Researcher: The target is an aKG-HExxH-type peptide beta-hydroxylase from Streptomyces.

Target sequence: PRPVGGVLQGAYAHLALADLRARAALLPGLAPTARREALARRDSCLRQVARALAVLLESAELTPAGREFVIAMERHLAGLARPGGPDVTIGTASPVGDVR

Starting minibinder: SLFESAKKANDKQFKKIIKELKKHGESDEVVKKLKKIRKEALEKMKRIPEGGSKSFLLKEKKKKS

Here is the predicted structure of the unmutated complex.
Amino acid sequence: PRPVGGVLQGAYAHLALADLRARAALLPGLAPTARREALARRDSCLRQVARALAVLLESAELTPAGREFVIAMERHLAGLARPGGPDVTIGTASPVGDVR
Amino acid sequence: SLFESAKKANDKQFKKIIKELKKHGESDEVVKKLKKIRKEALEKMKRIPEGGSKSFLLKEKKKKS
Repeated sequence: PRPVGGVLQGAYAHLALADLRARAALLPGLAPTARREALARRDSCLRQVARALAVLLESAELTPAGREFVIAMERHLAGLARPGGPDVTIGTASPVGDVR
Repeated sequence: SLFESAKKANDKQFKKIIKELKKHGESDEVVKKLKKIRKEALEKMKRIPEGGSKSFLLKEKKKKS
């Protein structure tokens, strides 16, 4: 079994990588193949982070500050998973993204 | 710290991303933009509130027996 501290550290690091890949996918002039791959790698990192955060919350090993940290990571994660990328993560909950 | 560990992992993956972009015929300008984006992504991660070190975020198992 992996130590919880290692899980926490890995989740944070993968979230940072997902953020980087999401922003890289938005670069102008990026080849469509490179953009598709960057988005796929972002999604893979996001899945791993989501699983790790769930493990942490279920472990009962977090202090109140640790729980808040994990919740903040979950919010960051949700912003990266939105269509259009991280540039629209600012608390706008209105369903403008009802794209046809 | 969590941030320093994330920077190390990010640095390894960043080099892979640069190699991928160079294979797609990217310019040095794209590489420069990616470096800026990496810095911004890491700065956003620092904004996630934390109470200090990793040990402050996790319960201690037990003192001494």

All structures and binding effects here are predictions, not measurements.

What does N10D+Q13L do? Both binder residues start against the target's L17.

Modeller: The predicted effect is strongly negative. The binder no longer finds a reliable placement, so there are no new contacts to read. A charge beside that leucine may be costly, but either mutation could be responsible.

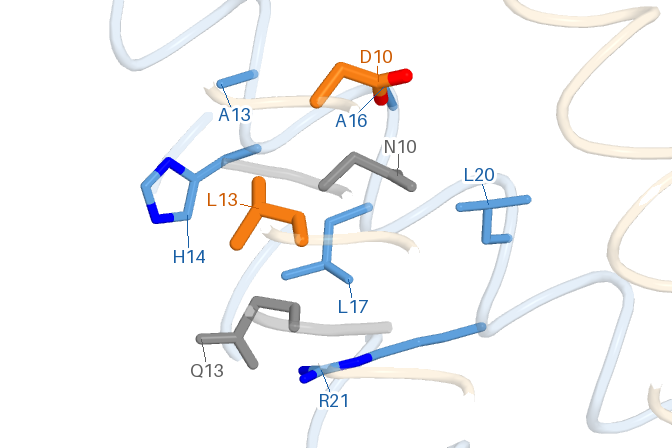
N10D+Q13L near the target's L17, with old side chains gray, new ones orange and target residues blue. Throughout, dashed lines are the polar contacts of just the one model drawn; a bond that most other predictions lack is treated as absent in the text.

Researcher: What about I17M+I37A? The binder's I17 touches the target's L20 and R21, and I37 touches R23 and L27.

Modeller: This pair is predicted to be beneficial and becomes the running best. M17 keeps L20, A37 keeps R23, and the binder's E40 gains a salt bridge to R23. Trimming position 37 may make room for that pairing.

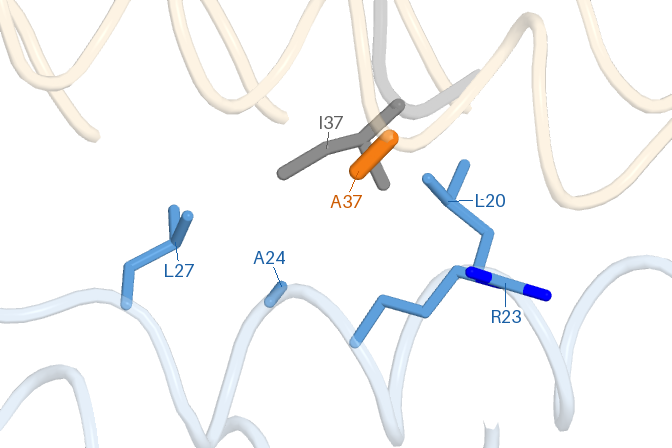
I37A beside the target's R23 and L27.

Researcher: And K44D+L58F? The binder's K44 sits near the target's like-charged R23, while L58 rests on V4 and L8.

Modeller: The predicted effect is neutral, so neither is kept. D44 pairs with R23 but approaches the target's negative D19, perhaps trading one repulsion for another. F58 reaches more of the target, while the binder's L57 loses the target's L8.

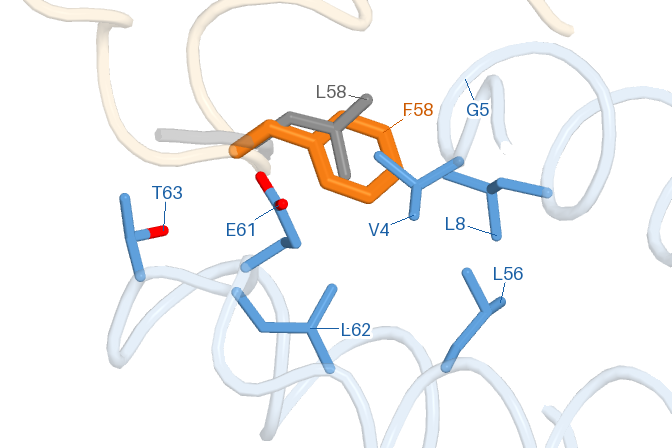
L58F among the target's V4, L8 and L62.

Researcher: In N10Q+A41V, the binder's N10 only grazes the target's A16, L17 and L20, and A41 meets D19 and L20.

Modeller: The mutant is predicted to be tolerated, with no gain. Q10 hydrogen-bonds to the A16 backbone and V41 adds A16 and R23. The binder's F14 loses L20, which may offset them.

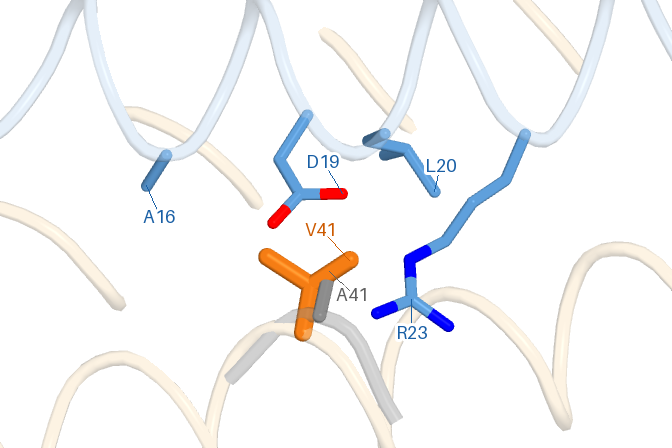
A41V facing the target's D19 and L20.

Researcher: How about I48L+F56S? The binder's I48 lies on the target's F69, M73 and H76, and F56 makes a backbone hydrogen bond with T63.

Modeller: These are predicted to be neutral. L48 holds H76 and trades the others for Y12 and A72. S56 keeps the bond, which needs no aromatic ring.

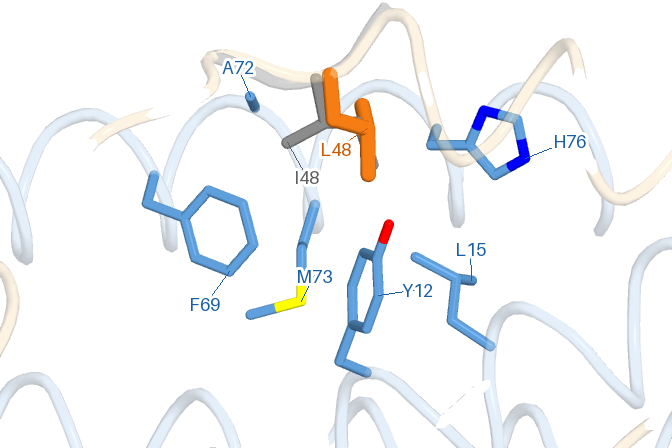
I48L near the target's Y12, F69 and H76.

Researcher: E26D+L34Q? The binder's E26 hydrogen-bonds to the backbone of the target's A31, and L34 covers A24 and L27.

Modeller: Here the predicted effect is negative. The shorter D26 loses its bond. Q34 keeps both neighbours and bonds to the A24 backbone, but an amide probably suits this nonpolar patch less well.

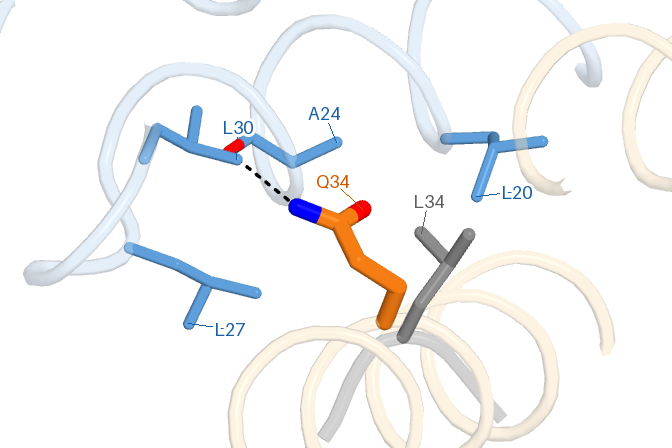
L34Q by the target's A24 and L27.

Researcher: Consider A41L+K44T, with the binder's A41 on the target's D19 and L20, and K44 near R23.

Modeller: That is predicted to be damaging. L41 reaches the same residues valine did, while T44 hardly meets R23 or H76. Leucine may crowd the helices, or threonine may offer too little; the contacts don't settle it.

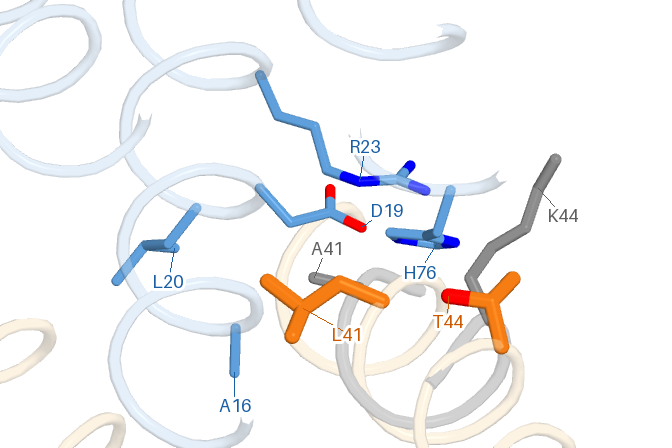
A41L+K44T opposite the target's D19, R23 and H76.

Researcher: What of M45N+L57F? The binder's M45 contacts the target's Y12, L15, A16 and H76. L57 sits among L8, A65, G66 and F69, its backbone bonded to T63.

Modeller: The combination is predicted to be deleterious. N45 adds a hydrogen bond to the Y12 backbone but loses L15 and H76. F57 keeps leucine's contacts, though its ring may fit less comfortably.

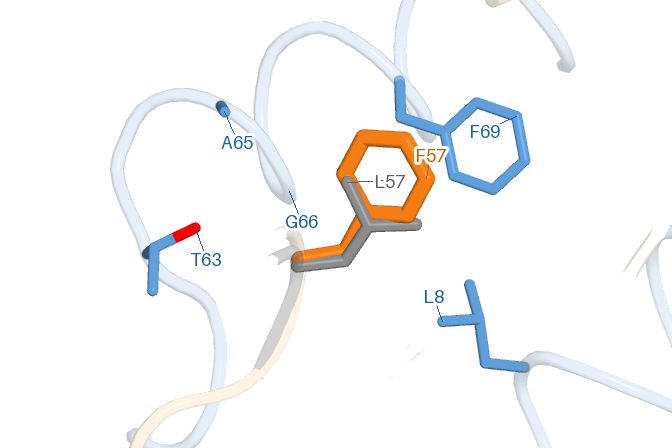
L57F among the target's L8, G66 and F69.

Researcher: And L57M+L58F? The binder's L57 occupies that same pocket, with L58 on the target's V4 and L8.

Modeller: The predicted effect is neutral, leaving the running best unchanged. M57 keeps the T63 bonds but gives up L8 and A65. F58 adds G5, L56, E61 and L62, possibly compensating.

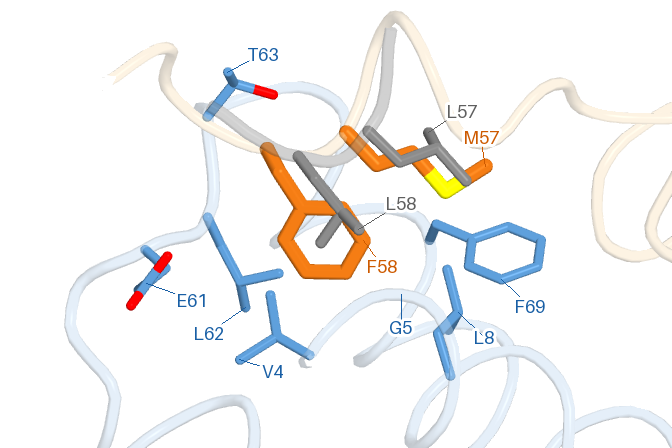
L57M+L58F near the target's V4, L8 and F69.

Researcher: Take A9T+P49L. The binder's A9 has no lasting contact, and P49 touches the target's A72.

Modeller: The predicted effect is positive, and both join the running best. T9 just brushes A13, whereas L49 lies against Y12 and F69. Covering those rings and removing a helix proline probably help, though neither mutation is isolated.

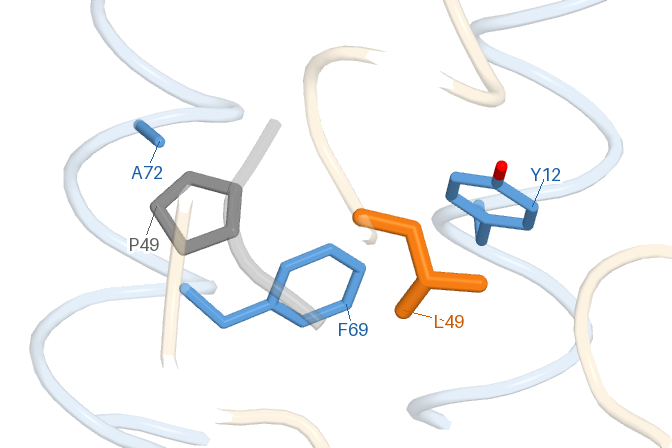
P49L beside the target's Y12 and F69.

Researcher: N10V+G52F? The binder's N10 now hydrogen-bonds to the backbone of the target's A16, and G52 makes no regular contact.

Modeller: This mutant is predicted to be advantageous and is carried forward. V10 rests on A16 and L17, and F52 covers A65, E68 and F69. Both bury nonpolar surface, which plausibly outweighs the lost bond.

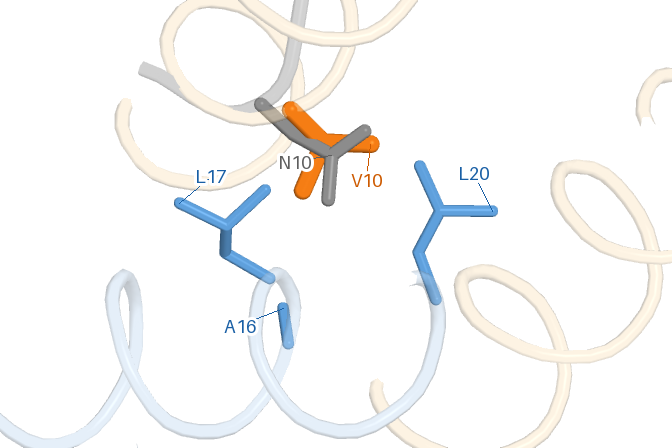
N10V facing the target's A16 and L17.

Researcher: How does L2M+M45Q fare? The binder's L2 touches the target's Q9, Y12 and F69, and M45 touches Y12, L15 and A16.

Modeller: It is predicted to be neutral and isn't adopted. M2 adds L8, and Q45 adds a bond to the Y12 backbone. Both retain the old contacts, which likely explains the tie.

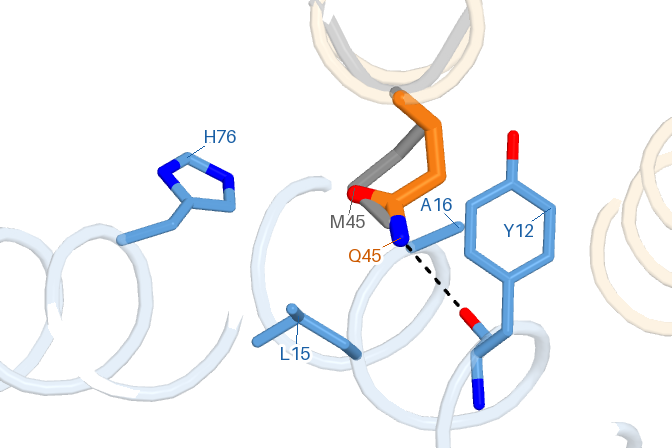
M45Q near the target's Y12, L15 and A16.

Researcher: In V30E+F56S, the binder's V30 skims the target's loop from L27 to L30, and F56 has its backbone bond with T63.

Modeller: The predicted effect is negative. E30 scarcely meets the loop and S56 keeps its bond, but the binder's E26 loses the target's A31. Since F56S was tolerated earlier, the glutamate is the likelier cause, perhaps by unsettling that end of the binder.

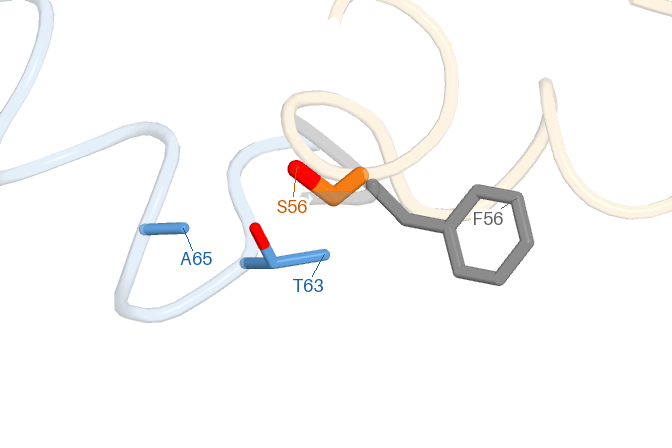
F56S beside the target's T63 and A65.

Researcher: What about A37E+L57Q? The binder's A37 touches the target's R23, and L57 fills the pocket by L8 and F69.

Modeller: Together they are predicted to be damaging. E37 forms a salt bridge with R23, but Q57 loses L8, A65 and the backbone-to-backbone bond with T63. A polar group in that greasy pocket probably costs more than the bridge returns.

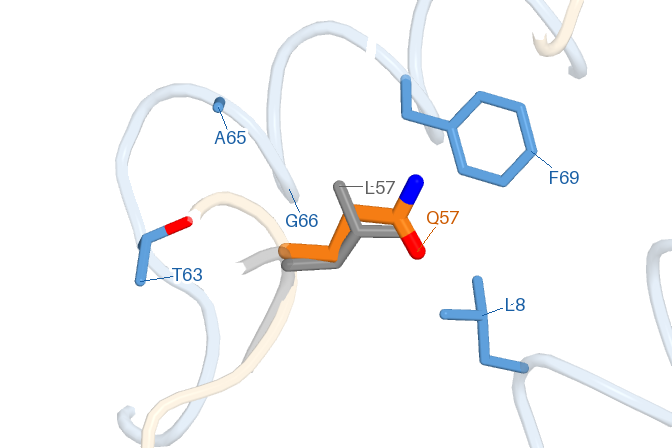
L57Q near the target's L8, T63 and F69.

Researcher: And L2N+F56I? The binder's L2 lies on the target's Q9, Y12 and F69, with the F56 backbone bonded to T63.

Modeller: These are predicted to be deleterious. I56 preserves the bond, while N2 retains only Q9. Leaving the two aromatic rings is the likely cost, since methionine kept them and was tolerated.

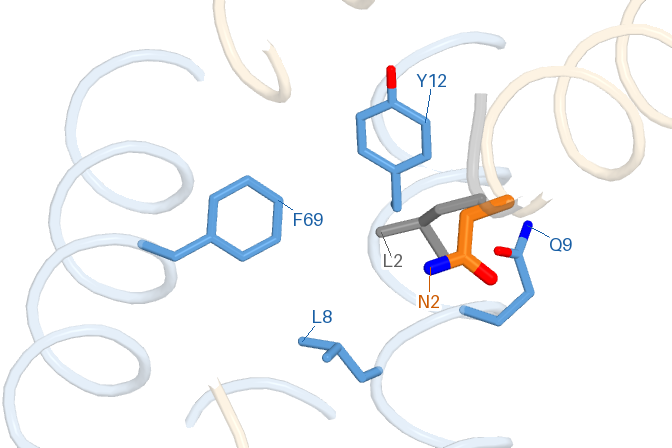
L2N by the target's Q9, Y12 and F69.

Researcher: M45N+K59I? The binder's M45 meets the target's Y12, L15 and A16. K59 runs along A60, E61 and L62, bonding to the backbones of the first two.

Modeller: The predicted effect is neutral, so it isn't kept. N45 loses L15 but hydrogen-bonds to D19, and I59 loses A60 but keeps the E61 backbone pairing. Tolerance of N45 here hints that L57F caused the earlier setback, although the background differs.

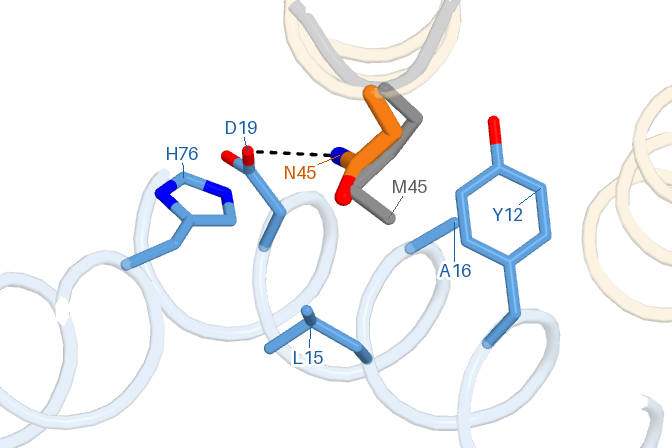
M45N near the target's Y12 and D19.

Researcher: Which design is best overall?

Modeller: The one carrying A9T+N10V+I17M+I37A+P49L+G52F. It is predicted to bind far better than the start, with a confidently modelled interface.

Final sequence: SLFESAKKTVDKQFKKMIKELKKHGESDEVVKKLKKARKEALEKMKRILEGFSKSFLLKEKKKKS

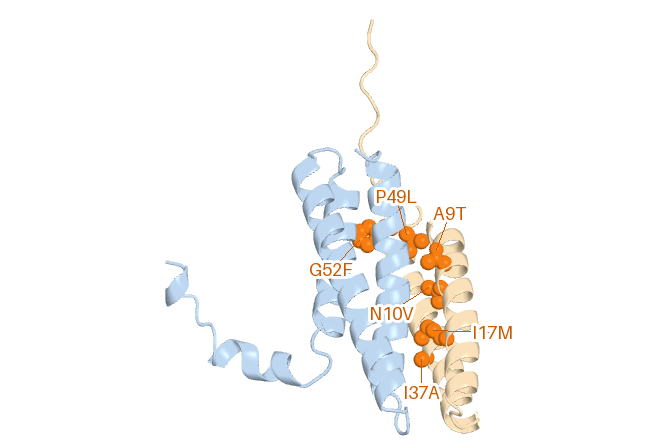
The final complex, with the target pale blue, the binder pale orange and changed side chains as orange spheres.

Researcher: What does this target want from a binder?

Modeller: The predictions favor nonpolar cover of the target's Y12 and F69, supplied by binder positions 2, 48, 49 and 52. Position 57 suits leucine or methionine, and the backbone from 56 to 59 should keep its bonds to the target's E61 and T63. Along the target's A16 to L27, they favor nonpolar binder residues at 10, 17 and 34, small ones at 37 and 41, and E40 paired with the target's R23. Binder position 45 accepts methionine or an amide.

Judging from paired mutations, they disfavor polar residues at binder positions 2, 34 and 57, acids at 10 and 30, shortening E26, and possibly extra bulk at 41 and 57. An added hydrogen bond or salt bridge does not guarantee a predicted gain.